# A minibinder against RimI, one side chain at a time

The target is RimI from Actinomycetes, the enzyme that acetylates ribosomal protein S18. Its binding site combines strands bearing hydrophobic side chains, a helix rich in acidic residues, and loops with many polar and charged groups.

Target sequence: MSAHPAPHPHPLTLHPLAFTPDEIHDVVALYAGNPDYWRAAGDYDPDDIQAAKVEADLREEAATEGSEVLLARDGSGRLAGIVCLLDRHPKDGFPWIGLLMVDGGSRRTGVGRCLAVLVEDRFRAEGRSGLRLAVLENNPGALAFWGALGWQETDRRKDTAHGRPCIVMHKQLV

The binder is a helical protein of 64 residues that meets this site mainly through helices 1 and 4.

Starting binder sequence: MSQAEKLLLSAGYTEEEIKELYEKYKNDPEFQKKLEELKKKGEPTKEEFYYFILKFHYIVWRNQ

Structure prediction before any mutation:
């Protein structure tokens, strides 16, 4: 018997991270559920995600002017993903997605697509003409995901801190 | 490196561009004040110093 058709888009809502202990615990669990991402990126030991480091990193990010850290929750209140946004990058003036990560149990359910579309629609409603992000070259699954959503490569760069090759992707919003 | 640092750096600032920004701001009194505050916490790593320069540049750019 074939599986059901792909599930309908999940009703997700975005909420600013408030740094409660429960929220930090939820984010640590979400990070731990994405070990291959962290092996490629190198910021965390996927076998030993330290809650204090996660909180400190997110507090620094949220304190950066123009940045937001948003939790994506489904209708039951379960954490389905996290999104980090910058409203205006100083080099190109576009808004950027710094991170979009989906709970491991929600992969292949359409949650990632739903979350990406929510972010696109938000910036489109704000009158922004485009939206950008970077994908590490050693993460071809992410490149395929964004490509399937109509994002296009516009540049290739290296991150300054680690020299990791990145592909800059752009989504035209108008 | 934090996710904010990744966001600010992954958009294609080369080391040379960051060094050019440092030259632009090094004699700015507010830049020097903030740099001295950073150094009181210990000598910054190269990554911390580059992020500091980009963050200062972002604040100046945004307040135009």
């Amino acid at each position: 018997m074939s599986a059901h058709p792909a599930p309908h888009p999940h009703p997700l809502t975005l909420h600013p991270l408030a740094f409660t202990p429960d929220e930090i615990h939820d984010v640590v669990a979400l990070y731990a559920g994405n070990p291959d991402y962290w092996r490629a990126a190198g910021d965390y030991d996927p076998d030993d995600i330290q809650a204090a480091k996660v909180e400190a990193d997110l507090r620094e990010e949220a304190a950066t002017e123009g940045s937001e850290v948003l939790l994506a929750r489904d209708g039951s209140g379960r954490l389905a993903g996290i999104v980090c946004l910058l409203d205006r990058h100083p080099k190109d003036g576009f808004p950027w997605i710094g991170l979009l990560m989906v709970d491991g149990g929600s992969r292949r359910t359409g949650v990632g697509r739903c979350l990406a579309v929510l972010v696109e629609d938000r910036f489109r409603a704000e009158g922004r003409s485009g939206l950008r992000l970077a994908v590490l070259e050693n993460n071809p699954g992410a490149l395929a995901f964004w490509g399937a959503l109509g994002w296009q490569e516009t540049d290739r760069r290296k991150d300054t801190a680690h020299g990791r090759p990145c592909i800059v992707m752009h989504k035209q919003l108008v | 490196m934090s996710q904010a640092e990744k966001l600010l750096l992954s958009a294609g600032y080369t080391e040379e561009e960051i060094k050019e920004l440092y030259e632009k701001y090094k004699n700015d009194p507010e830049f020097q004040k903030k740099l001295e505050e950073l150094k009181k916490k210990g000598e910054p790593t190269k990554e911390e110093f580059y992020y500091f320069i980009l963050k200062f540049h972002y604040i100046v750019w945004r307040n135009q």

All structures and effects on binding described here are computational predictions, not measurements. Each design makes one change to the parent sequence, meaning the best sequence up to that point, and is compared with it.

## The end of helix 4 and the middle of helix 1

The first design carries N63R, and its predicted hold on the target is looser than that of the parent sequence. At the end of helix 4, binder N63 only grazes target E65. The arginine variant cannot be placed on the target reliably, so no contacts explain the loss. Asparagine stays.

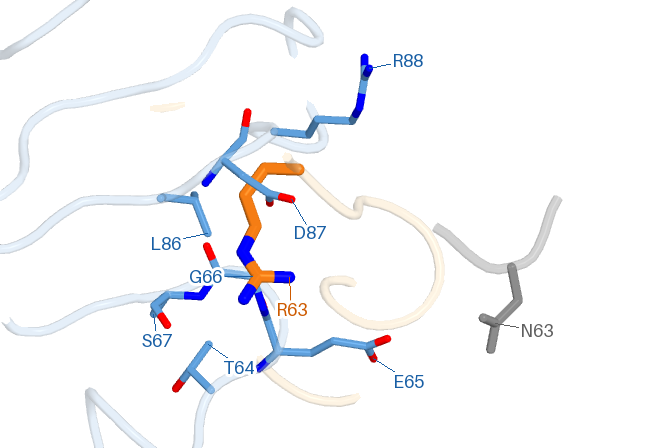
N63R, laid onto the parent's pose near target E65, D87 and R88, with the old side chain gray, the new one orange and target residues blue. Throughout, dashed lines are the polar contacts of just the one model drawn; the discussion ignores those that don't recur across predictions.

For L7F, computed binding to the target is higher. In helix 1, binder L7 rests against target L86, W96 and G98, with a hydrogen bond from its backbone to target H89. With phenylalanine the binder shifts, and the ring lies against target A134, L136 and C166. This nonpolar patch plausibly suits a larger hydrophobic group, although the shift also alters other contacts, bringing binder S2 into a hydrogen bond with target E61. L7F joins the parent sequence.

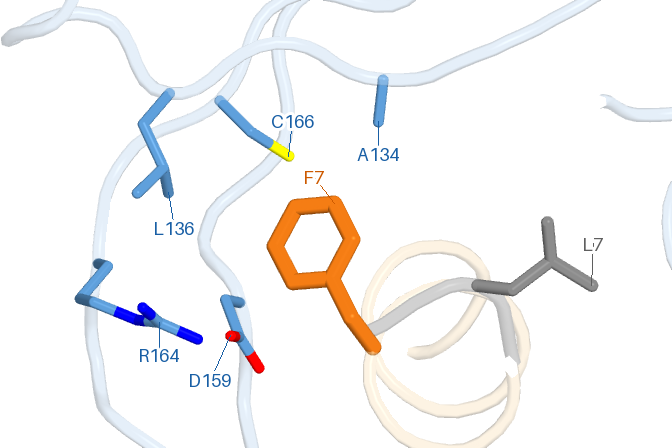
L7F, with the old binder laid onto the new pose, beside target A134, L136 and C166.

## Positions 58 and 12, around the target's H89 loop

Predicted binding strength for Y58W is lower than for the parent sequence. Binder Y58, in helix 4, sits against target T64, L86 and P90 and forms a hydrogen bond to the backbone of target E65. Tryptophan keeps the same neighbours but loses that bond, which suggests that the tyrosine hydroxyl matters. Tyrosine is retained.

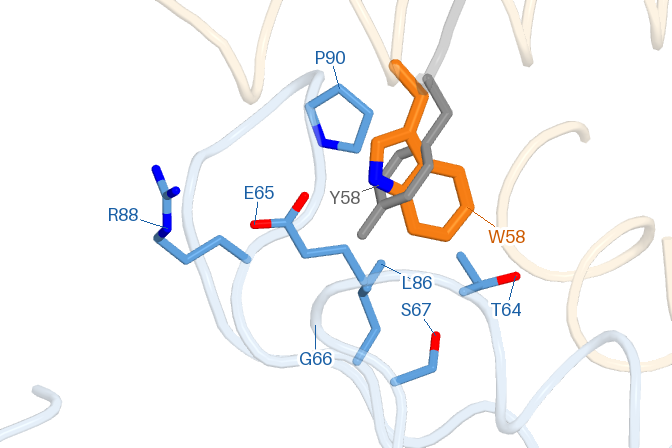
Y58W among target T64, E65, L86 and P90.

In silico, the affinity of the G12W design is about on par with the parent sequence. Binder G12, at the end of helix 1, hardly reaches target H89, K91 and R157. Tryptophan contacts these, adds target D92, W96, D155 and V168, and hydrogen-bonds to D92. The extra contacts bring no clear benefit, perhaps because fitting a bulky ring among charged groups has its own cost. The change is not kept.

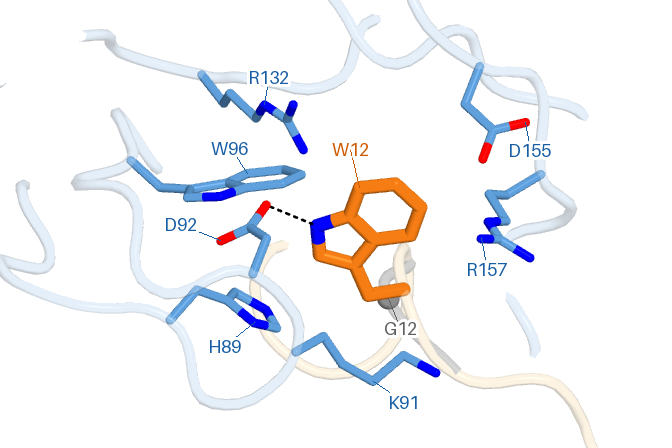
G12W with target H89, K91, D92, W96, D155 and R157.

Put simply, G12L is predicted to make this binder stick to the target far more tightly. Where glycine offers almost no contact, leucine nestles against target H89, K91, D92 and W96, and its backbone hydrogen-bonds to target R157. A likely reading is that leucine covers the target's rings and the hydrocarbon stretch of its lysine while allowing a backbone bond that tryptophan does not make. The parent sequence now carries L7F and G12L.

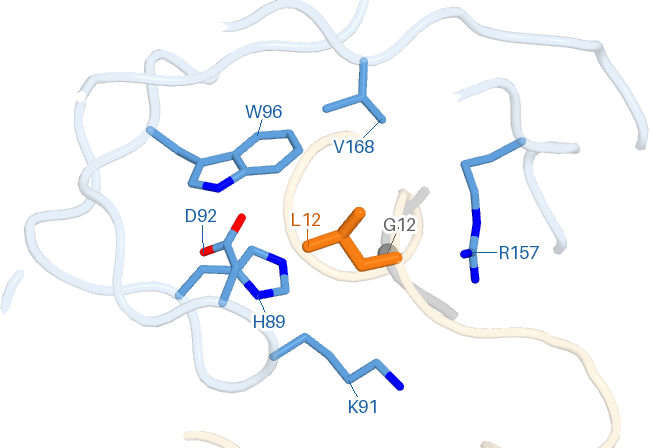
G12L with target H89, K91, D92, W96 and R157.

## Both ends of helix 1

Judged against this parent sequence, the A4L design has a looser modelled hold. Binder A4 tucks against C84 and G98 on the target's strands. Leucine lies against target E61 and L86 instead, and neighbouring binder Q3 loses its hydrogen bond to the backbone of target A41. The space that accepts a methyl group is probably too shallow for leucine, and alanine stays.

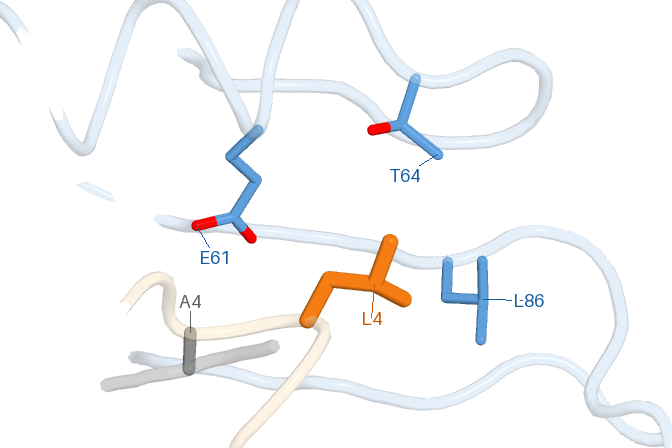
A4L, with the old binder laid onto the new pose, near target E61, T64 and L86.

For L12F, predicted binding is far lower. Phenylalanine touches target H89, K91, D92 and W96 just as leucine does, but the backbone hydrogen bond to target R157 disappears, and binder A11 loses contact with target W96. Together with G12W, this suggests that rigid aromatic rings seat this end of the helix less well than a branched aliphatic chain. Leucine remains.

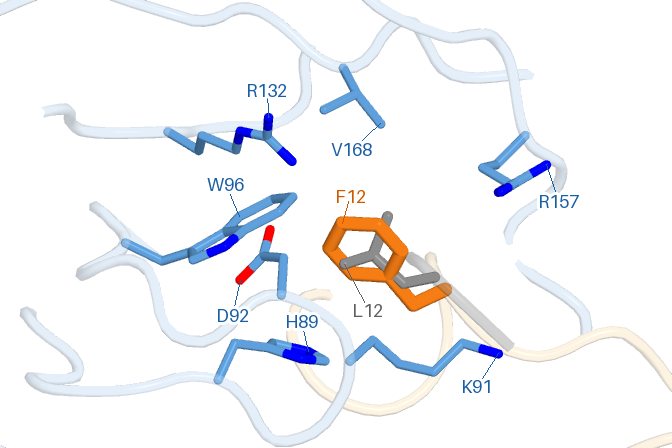
L12F beside target H89, K91, D92, W96 and R157.

## Along helix 4

Y58W is now made in the parent sequence containing L12, and its computed binding strength is far lower than that parent's. Again the ring stays against target T64, L86 and P90 while the hydrogen bond to the backbone of target E65 is lost. Binder L12 also loses contact with target D92. A loss in both backgrounds strengthens the inference that the hydroxyl is useful, and Y58 is kept.

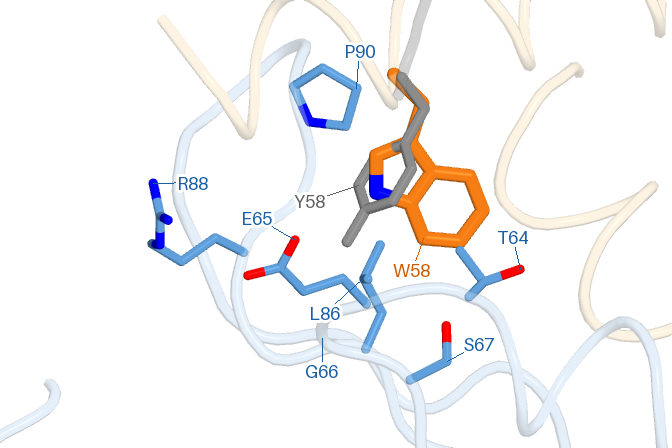
Y58W near target T64, E65, L86, R88 and P90.

With E47G, modelled affinity is roughly unchanged. Binder E47, in helix 4, only brushes target A161 in this parent, and glycine does the same. A side chain so lightly engaged probably contributes little, which would explain why removing it is tolerated. The parent sequence keeps glutamate.

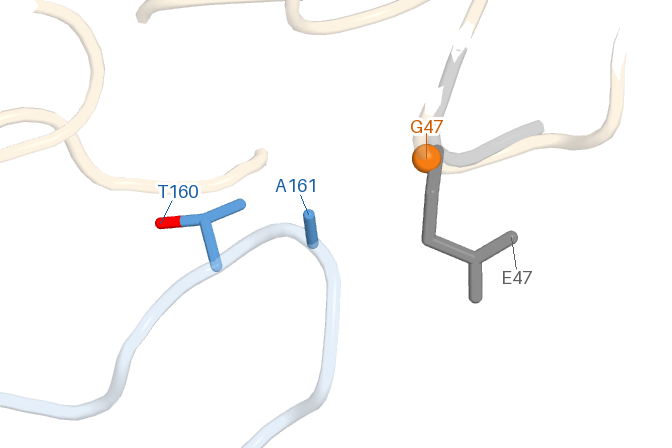
E47G next to target T160 and A161.

## Helix 1 between the target's loops and acidic helix

A11E is expected to make the binder stick far less tightly. Binder A11 rests against target W96. Glutamate gives up that contact, forming a hydrogen bond to target T160 and a salt bridge with target R164, while binder Q3 loses its contacts with target A41 and G42. The new polar interactions apparently fail to repay the cost of putting a charge where a small nonpolar group meets an aromatic ring. Alanine is retained.

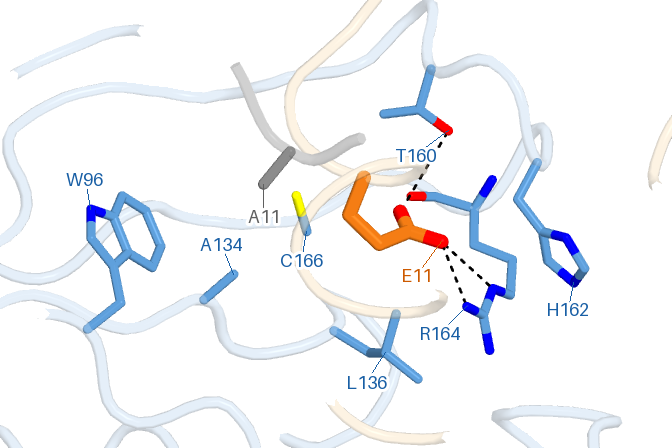
A11E among target W96, T160 and R164.

Compared with the parent sequence, the E5L design has a firmer predicted hold. Binder E5 hydrogen-bonds to target T64, but its negative charge sits close to target E60 and E61. Leucine lies against target T64 and L86, its backbone hydrogen-bonds to target E61, and binder M1 and S2 rearrange along the acidic helix. The gain plausibly combines relief of charge repulsion with new hydrophobic contact. E5L is carried forward with L7F and G12L.

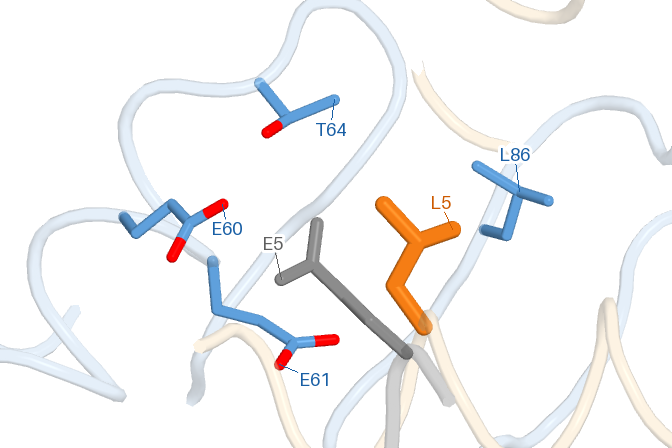
E5L beside target E60, E61, T64 and L86.

For L9Q, computed binding is far lower than for the new parent sequence. Binder L9 leans on target P90, whereas glutamine leaves it and only skims target H89. The backbone bond from binder L5 to target E61 also goes. Proline presents a nonpolar ring, which a polar amide is probably ill suited to cover. Leucine stays.

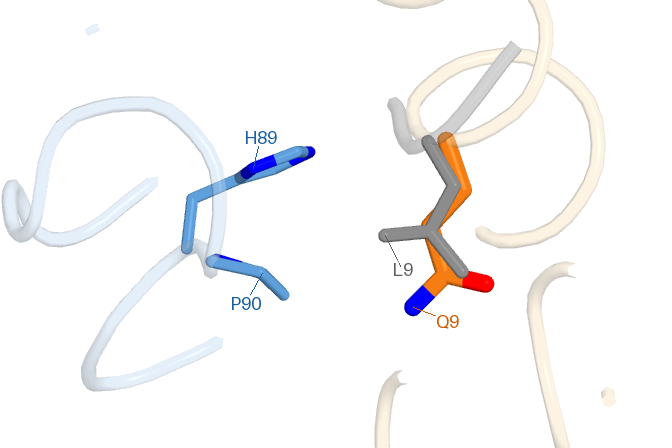
L9Q near target H89 and P90.

Binding strength for L5H is predicted to fall far below that of the parent sequence. Histidine preserves leucine's contacts with target T64 and L86 and the backbone bond to target E61, so the local contacts do not explain the drop. Elsewhere, binder K6 loses its salt bridge with target D43, and binder S2 and Q3 lose hydrogen bonds to target E61. These losses may contribute, as may histidine's greater polarity. The change is set aside.

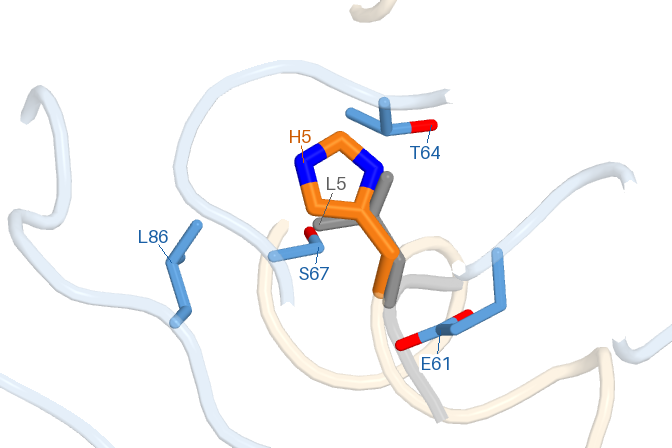
L5H with target E61, T64, S67 and L86.

In silico, the affinity of the L5A design declines steeply relative to the parent sequence. Alanine no longer reaches target T64 or L86 and makes only marginal contact with target E61, without the backbone bond. Alanine and leucine both avoid glutamate's charge, so the gap between them suggests that position 5 also needs enough nonpolar bulk to reach the target. L5 is kept.

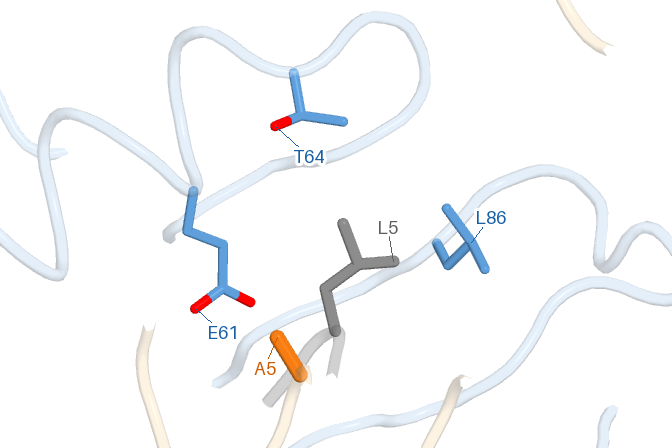
L5A with target E61, T64 and L86.

## The start of helix 1

Put simply, Q3F is predicted to leave the binder sticking about as tightly as before. Binder Q3 contacts target D43, Y44 and D57, hydrogen-bonds to D57, and bonds through its backbone to target E61. Phenylalanine gives up those bonds and settles against target Y37, W38, A41 and D43. New aromatic contact may roughly offset the lost polar interactions. The parent sequence is unchanged.

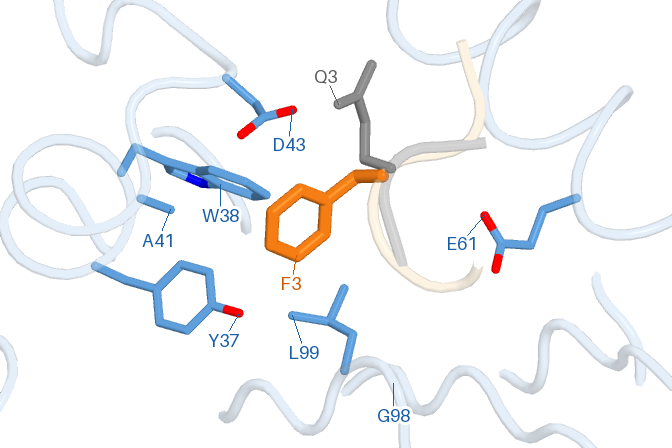
Q3F among target Y37, W38, A41 and D43.

The modelled hold of the Q3V design is neither clearly firmer nor looser than that of the parent sequence. Valine keeps glutamine's contacts with target D43, Y44 and D57 and the backbone bond to target E61, and it also reaches target W38. The hydrogen bond to target D57 is lost and, as with phenylalanine, appears replaceable. Glutamine stays.

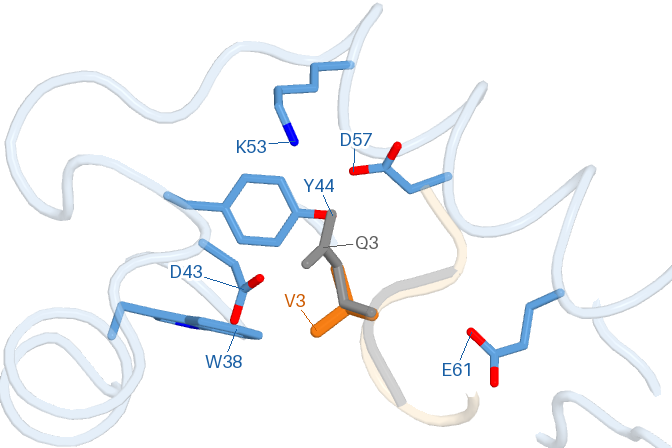
Q3V among target W38, D43, Y44, D57 and E61.

## The whole interface

The best design overall carries E5L, L7F and G12L. It is predicted to bind far better than the starting sequence, and its interface is modelled with confidence.

Final binder sequence: MSQALKFLLSALYTEEEIKELYEKYKNDPEFQKKLEELKKKGEPTKEEFYYFILKFHYIVWRNQ

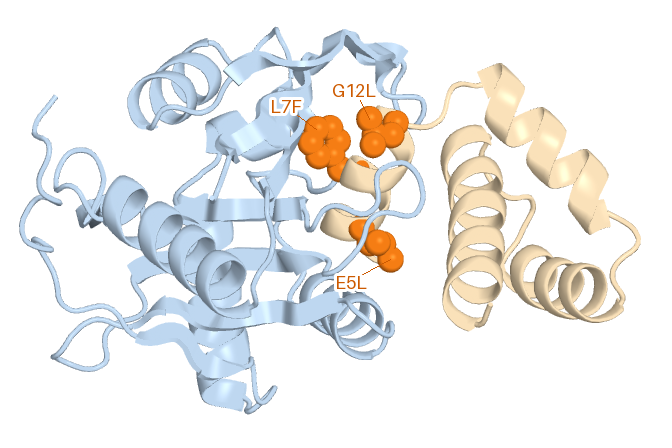
The final complex, with the target pale blue, the binder pale orange and the side chains from E5L, L7F and G12L as orange spheres.

The predictions favor a hydrophobic helix 1 with each side chain sized to its place. Leucine suits binder position 5 against target T64 and L86, position 9 against target P90, and position 12 against target H89, K91 and W96. Phenylalanine suits position 7, beside target A134 and L136, while alanine is preferred over the alternatives tried at 4 and 11. On helix 4, the favored residue at 58 is tyrosine, which supplies both a ring and a hydrogen bond to the backbone of target E65.

Binder L8 and W61 add further contact, and binder K6, E17, K55 and R62 form salt bridges, although no design tests these positions. Positions 3 and 47 tolerate the changes tried.

The predictions argue against leucine at 4, an acidic, polar or very small residue at 5, glutamine at 9, glutamate at 11, aromatic rings in place of leucine at 12, tryptophan at 58 and arginine at 63. For this target, they favor well-fitted nonpolar side chains that preserve hydrogen bonds involving the backbone and keep negative charge away from target E60 and E61.